A phenylalanine on a helix is the most distinctive residue of the site studied here on Phenylacetic acid degradation b, a protein from Bacillales. The binder is a nanobody, numbered sequentially along its chain. All structures and binding outcomes described here come from computation, not measurement.

Target sequence: MNTKKKSLCVYDVFTRIKRGDDLVHIGSVEAETEELAKVYASFTYDEEKWVEMLVVKRDQIYWIRKPEALLEKEEA

Starting nanobody: EVQLVESGGRLVRTGGSLRLSCAASGLTFSYYYMSWFRQAPGKEREVVADINIARDTTWHADFVKGRFTISRDNAKNTVYLQMNSLKPEDTAVYYCARLYQWNKQIQLHWGQGTQVTVSS

Predicted structure:
Amino acid sequence: MNTKKKSLCVYDVFTRIKRGDDLVHIGSVEAETEELAKVYASFTYDEEKWVEMLVVKRDQIYWIRKPEALLEKEEA
Amino acid sequence: EVQLVESGGRLVRTGGSLRLSCAASGLTFSYYYMSWFRQAPGKEREVVADINIARDTTWHADFVKGRFTISRDNAKNTVYLQMNSLKPEDTAVYYCARLYQWNKQIQLHWGQGTQVTVSS
């Protein structure tokens, strides 16, 4: 049996607009694989020239201090 | 209906070069977002390079950086993947894909794929 996952996972997307800026969480995408998540993130958040963009599978994020995420951030 | 047709895959020696083509149907090619993926036997498809044709921006995966270059020819409705310094580990079926948004959901249209084999 192949070990490849076929279910959708949530990937959080982080970017940096220019060198020296902090990495900022700008949203998320759902994808079956990490490779698809990369392409979906690039496609979805293609309005700005980001100098860095990355995805992190949400279930691989281990918070030490979690923001008030239970209410979902009201990002503008 | 959009159709994507890859071509150019063949057997090449290590260190050789090859250019893949992806011909796209459609009147809005200049607004396409296109990708090359590859899939080696027993492995997951992995993204190789992207191009936003309208914005004229590209991205390449680290494992091909400096060796592969994505490009386009709008007059021919075609995206290319120039592959240089080929290695045996580049052996795979290469697929082009178009990303678009339909009903607020991301859709992927895949081509049929073209086989690249790099011999030692």

The phenylalanine is target F43, whose helix also presents L36, V39 and Y40. At the start, the nanobody covers this face with CDR3, Y33 and several framework residues, while CDR2 reaches D46 in a nearby target loop. All substitutions are in the nanobody.

## Mutant 1: L108I

L108, in CDR3, rests against target Y40. With L108I, the nanobody is predicted to bind more tightly, and the substitution is kept. Isoleucine only grazes target L36 and Y40, so the contacts do not explain the gain.

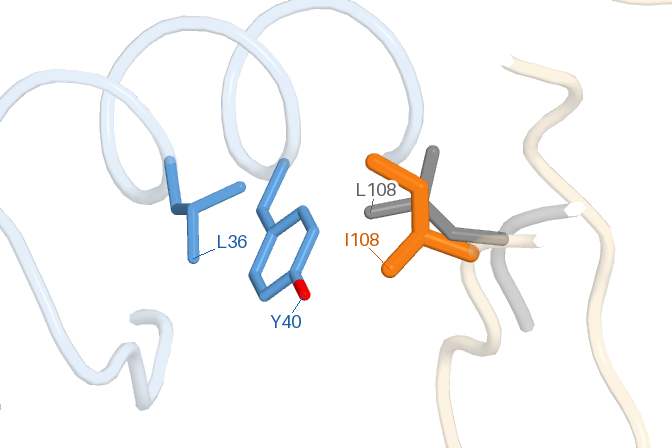
L108I beside target L36 and Y40, with the old side chain gray, the new one orange and the target's residues blue. Only one of the repeated predictions is pictured each time, with dashes for its possible hydrogen bonds; the text goes by what most predictions agree on, which may be fewer bonds.

## Mutant 2: R55H+L99W+I108V

R55, in CDR2, forms a salt bridge with target D46. In CDR3, L99 lies against target V39, Y40 and F43, and I108 grazes the same helix. The calculation strongly disfavors this mutant relative to the best design so far, and no reliable binding geometry emerges. Tryptophan may be too bulky at position 99, although its effect is not isolated.

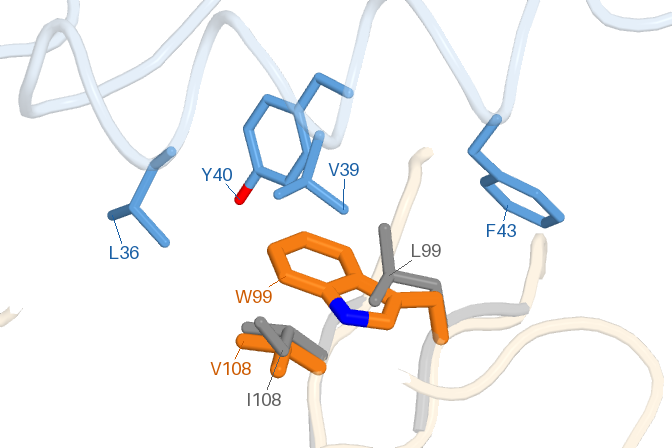
L99W and I108V with target L36, V39, Y40 and F43.

## Mutant 3: D50E+R55N+Q101Y

D50, in CDR2, lightly touches target V39 and S42, R55 pairs with target D46, and Q101, in CDR3, leans on target F43. Predicted binding is weaker. E50 hydrogen-bonds to S42, Y101 stays on F43, and the framework gains packing on target E35 and K38, but N55 makes no lasting contact. Losing the salt bridge may outweigh these additions.

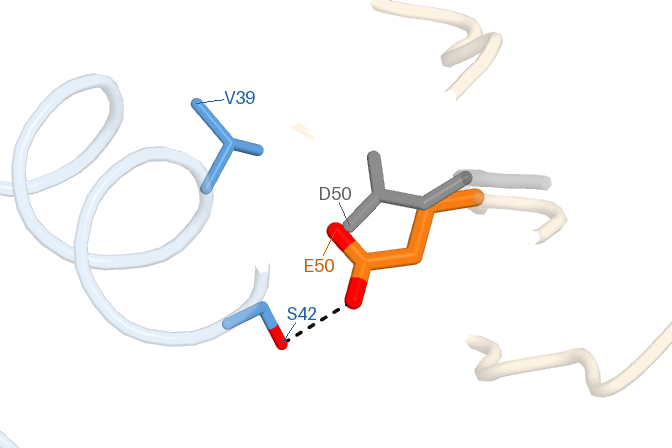
D50E with target V39 and S42.

## Mutant 4: D50R+R55F+Y100L

D50 sits at the edge of target V39 and S42, R55 bridges to target D46, and Y100, in CDR3, brushes target F43. The combination is computed to be highly unfavorable and cannot be placed with confidence. Charge reversal at position 50 and removal of the salt bridge are both plausible causes.

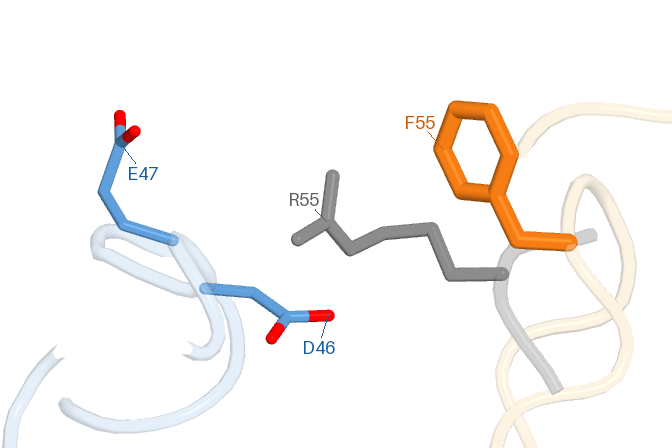
R55F with target D46 and E47.

## Mutant 5: D50I+R55S+Y100Q+I106V

The same three residues, which meet target V39, S42, F43 and D46, change along with I106, a CDR3 residue covering target Y40 and F43. This mutant is predicted to bind much more weakly. Its orientation is uncertain, so the loss cannot be traced to particular contacts.

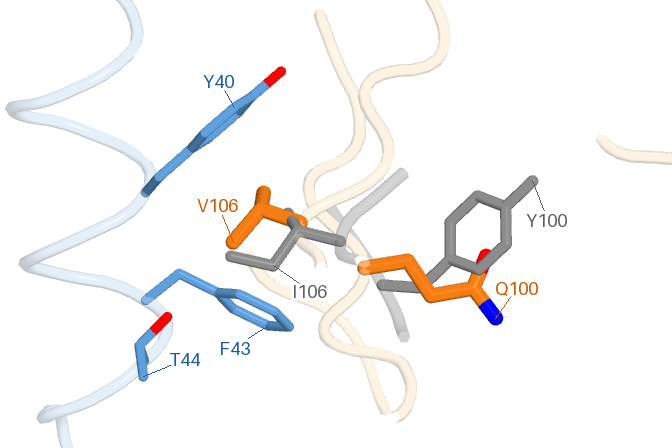
I106V and Y100Q, laid onto the earlier design's pose, with target Y40, F43 and T44.

## Mutant 6: Y31R

Y31, in CDR1, has no persistent contact with the target. Predicted binding is essentially unchanged, and the substitution is not adopted. Arginine also finds no partner in this design, which probably explains the indifference.

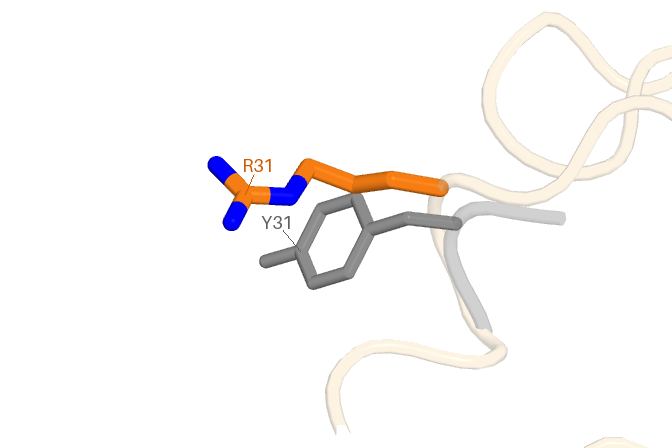
Y31R, with no target residue close enough to be drawn.

## Mutant 7: D50I

D50, only just in reach of target V39 and S42, now changes alone. The calculation strongly disfavors the substitution, even though isoleucine packs against V39. Aspartate may suit the polar surroundings of S42 or support the nanobody's own structure. A residue with little direct contact can evidently still matter.

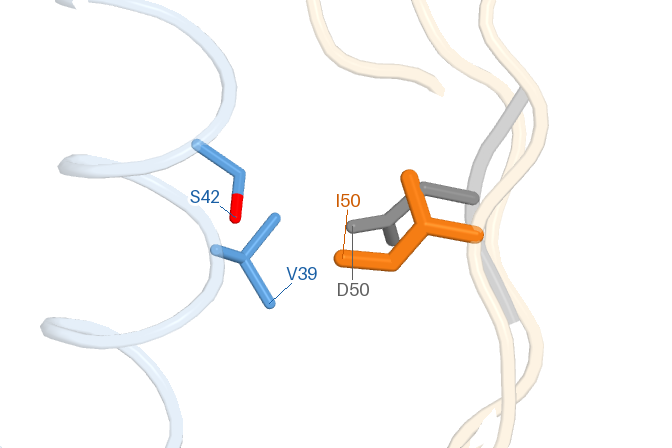
D50I with target V39 and S42.

## Mutant 8: R55Y+Y100W+I106L

R55 supplies the salt bridge to target D46, Y100 skims target F43, and I106 rests on target Y40 and F43. Much weaker binding is predicted, with no dependable arrangement of the complex. The lost charge pair or crowding around F43 could be responsible.

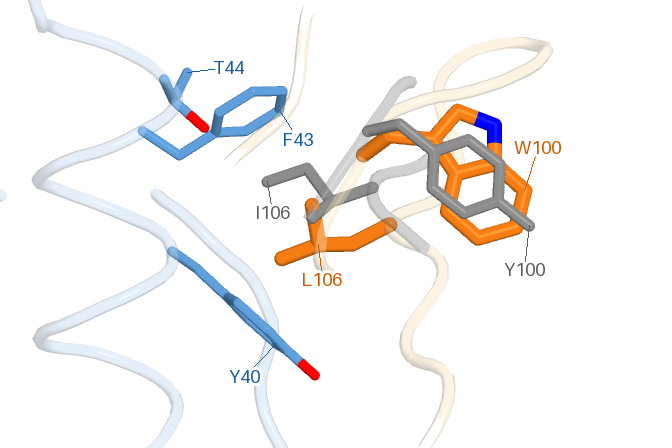
I106L and Y100W with target Y40, F43 and T44.

## Mutant 9: Y33D+Y100F+I106T+I108Y

Y33, in CDR1, lies against target F43 and I106 against target Y40 and F43, while Y100 and I108 touch the helix lightly. These substitutions are computed to be very unfavorable, and the new contacts are unresolved. Aspartate and threonine plausibly make a poorer cover for aromatic rings than the less polar residues they replace.

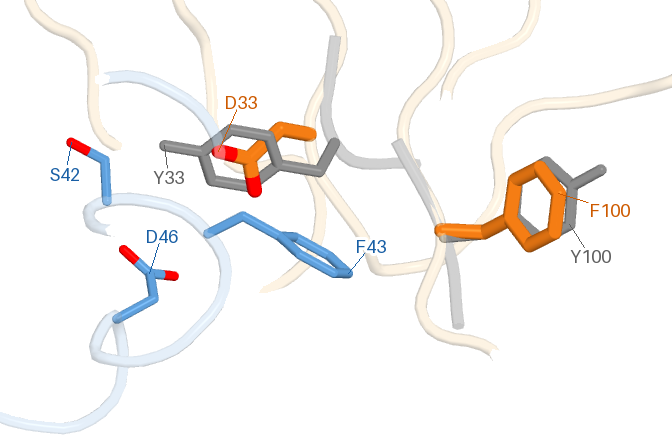
Y33D and Y100F, laid onto the earlier design's pose, with target S42, F43 and D46.

## Mutant 10: Y33R

Here Y33, resting on target F43, is the only residue replaced. The mutant is predicted to bind more weakly. Yet arginine packs against target S42 and F43, hydrogen-bonds to the side chain and backbone of S42, and forms a salt bridge with target D46. The contacts do not explain the loss, though confining a flexible, charged side chain may be costly.

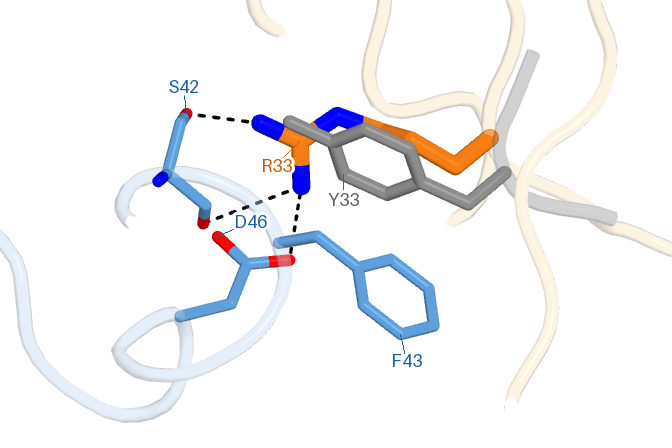
Y33R with target S42, F43 and D46.

## Mutant 11: Q105R+I106P+Q107A

In CDR3, I106 covers target Y40 and F43, flanked by two glutamines without stable target contacts. The calculation favors this mutant, which becomes the best design so far. R105 forms a salt bridge with E30 on a target strand, P106 keeps both aromatic contacts, and A107 grazes Y40. Nanobody F37 and I108 also gain packing on target E35 and L36, respectively. The new charge pair and a stiffer loop may both contribute, but neither is tested alone.

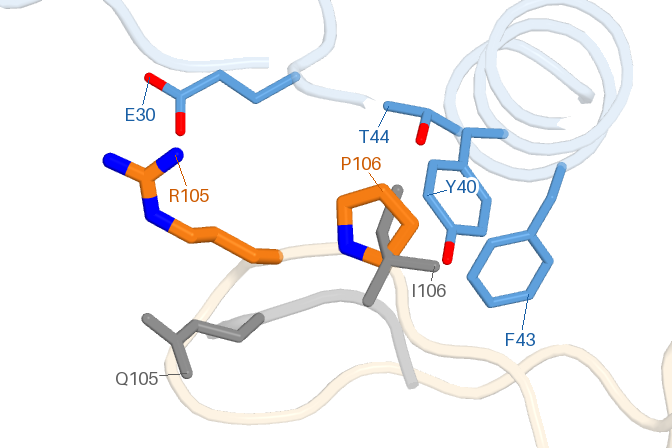
I106P and Q105R with target E30, Y40, F43 and T44.

## Mutant 12: Q101R

In the updated design, Q101 only brushes target F43. The substitution is computed to be roughly neutral, so glutamine stays. Arginine packs more fully against the ring but gains no charged partner, which may limit any benefit.

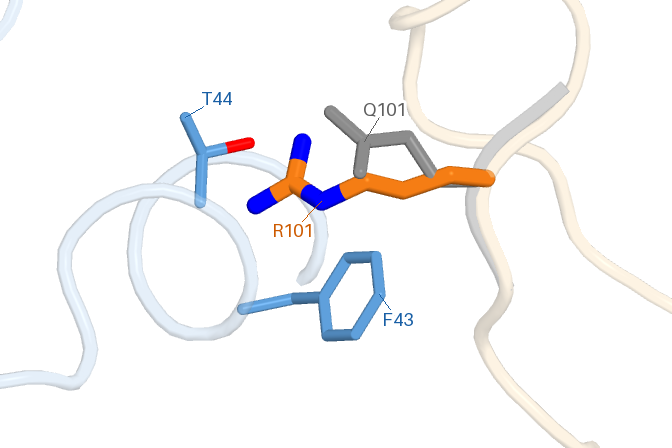
Q101R with target F43 and T44.

## Mutant 13: Y31R+Y33H+R55Y+L99I

Y31 lacks a steady partner, Y33 lies on target S42 and F43, R55 now hydrogen-bonds to the backbone of target D46, and L99 covers target V39, Y40 and F43. The mutant is predicted to bind more tightly, and all four substitutions are carried forward.

R31 forms a salt bridge with D46, packs against F43 and hydrogen-bonds to its backbone. H33 touches both residues and hydrogen-bonds to D46. Y55 has no lasting contact, I99 retains leucine's partners, and nanobody V47 and W59 gain packing on target K38, with W59 also reaching V39. CDR1 appears to take over the role of R55. Since Y31R alone is neutral in the earlier design, any benefit from it probably depends on the other changes.

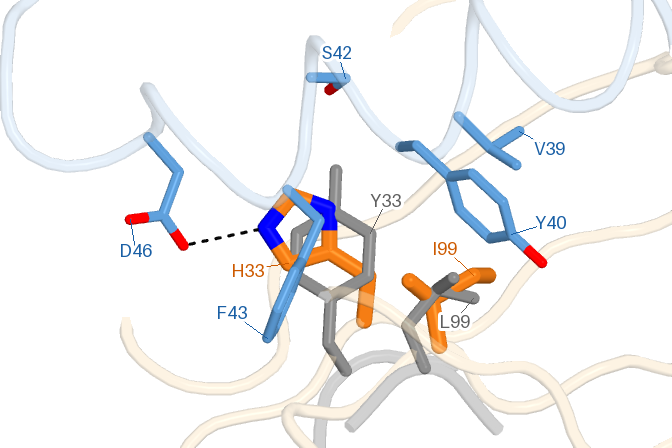
L99I and Y33H with target V39, Y40, S42, F43 and D46.

## Mutant 14: W59K

W59, in CDR2, spreads over target K38, V39 and S42 and hydrogen-bonds to S42. Lysine is disfavored by the calculation. A hydrogen bond to S42 remains, but the packing disappears, as does that of nanobody V47 on K38. The broad indole surface seems to matter, and a positive charge near K38 may add repulsion.

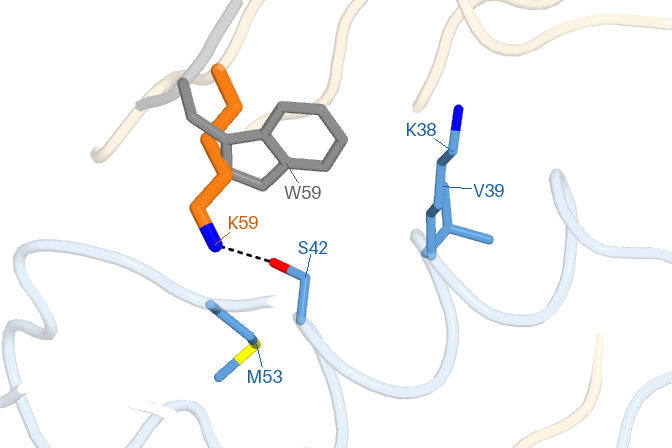
W59K with target K38, V39, S42 and M53.

## Mutant 15: D50I+I99M+Y100I+P106L

I99 and P106 share target Y40 and F43, with I99 also on target V39, while D50 and Y100 skim the helix. The set is computed to be strongly unfavorable and yields no trustworthy complex. D50I, damaging alone in the earlier design, could account for much of this.

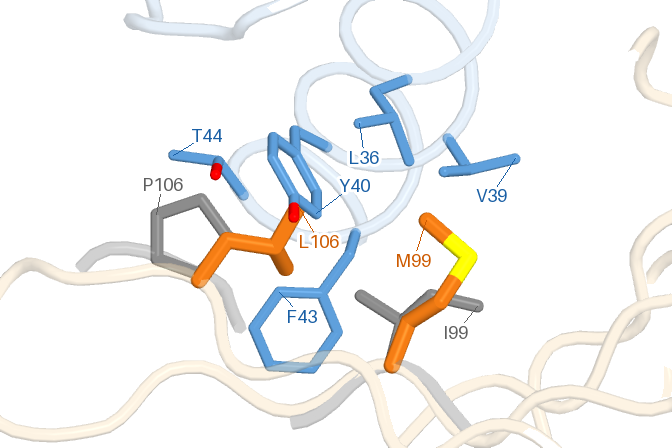
P106L and I99M, laid onto the earlier design's pose, with target L36, V39, Y40, F43 and T44.

## Mutant 16: R31T+H33F+I53G+I108A

R31 and H33 engage target F43 and D46, I108 rests on target L36, and I53, in CDR2, has no regular partner. Predicted binding is far weaker, and the geometry is unsettled. A likely cause is that threonine cannot replace the salt bridge to D46, nor phenylalanine the hydrogen bond, though the other substitutions may contribute.

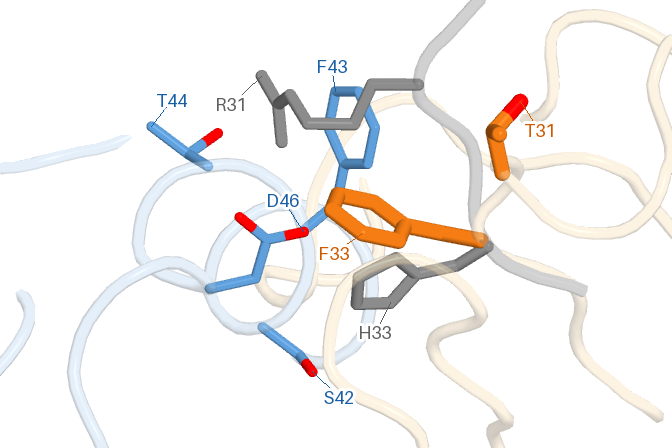
R31T and H33F, laid onto the earlier design's pose, with target S42, F43, T44 and D46.

## Mutant 17: S35F+N52S+Q101H

S35, in CDR1, grazes target V39, N52 in CDR2 hydrogen-bonds to target D46, and Q101 leans on target F43. The calculation heavily disfavors this mutant and gives it no clear placement. Phenylalanine may crowd V39, and serine may be too short to reach D46.

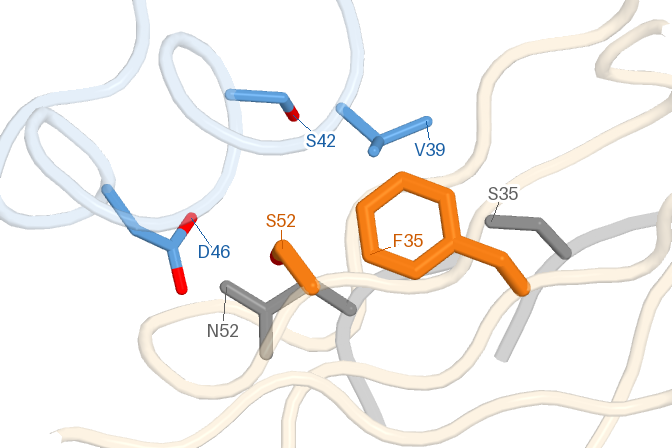
S35F and N52S with target V39, S42 and D46.

## The resulting design

The best design overall is mutant 13, which carries Y31R+Y33H+R55Y+L99I+Q105R+I106P+Q107A+L108I relative to the start. It is predicted to bind much more tightly than the starting nanobody, with a confidently modelled interface.

Final nanobody: EVQLVESGGRLVRTGGSLRLSCAASGLTFSRYHMSWFRQAPGKEREVVADINIAYDTTWHADFVKGRFTISRDNAKNTVYLQMNSLKPEDTAVYYCARIYQWNKRPAIHWGQGTQVTVSS

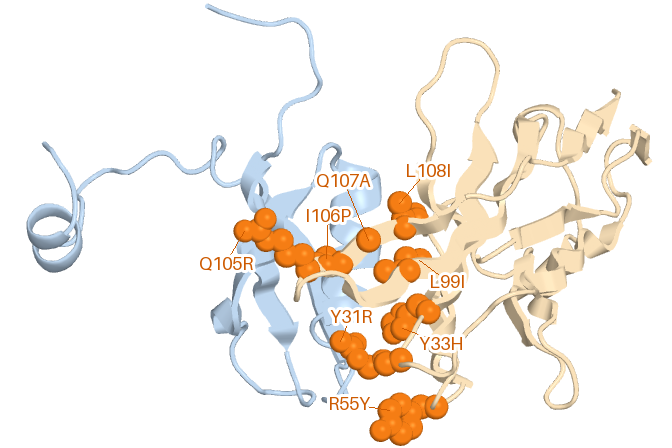
The final complex, with the target pale blue, the nanobody pale orange and the side chains that differ from the start as orange spheres.

The predictions favor a largely nonpolar cover for the target helix. Nanobody I99 and P106 provide compact side chains over target Y40 and F43, with Q101 also on F43. F37, I108 and W110 meet target L36, and the large aromatic W59 spans target K38, V39 and S42. Framework E46 and V47 hold target E35.

At target D46, the favored arrangement is a positive charge supported by hydrogen-bond donors, here nanobody R31, H33 and N52. The bridge from R105 to target E30 is less certain, as it is not among the final design's main contacts. Single substitutions argue against isoleucine at nanobody position 50, arginine at 33 and lysine at 59. More tentatively, the combined mutants argue against bulky rings at 35 and 99, and against removing a partner of D46 without supplying another.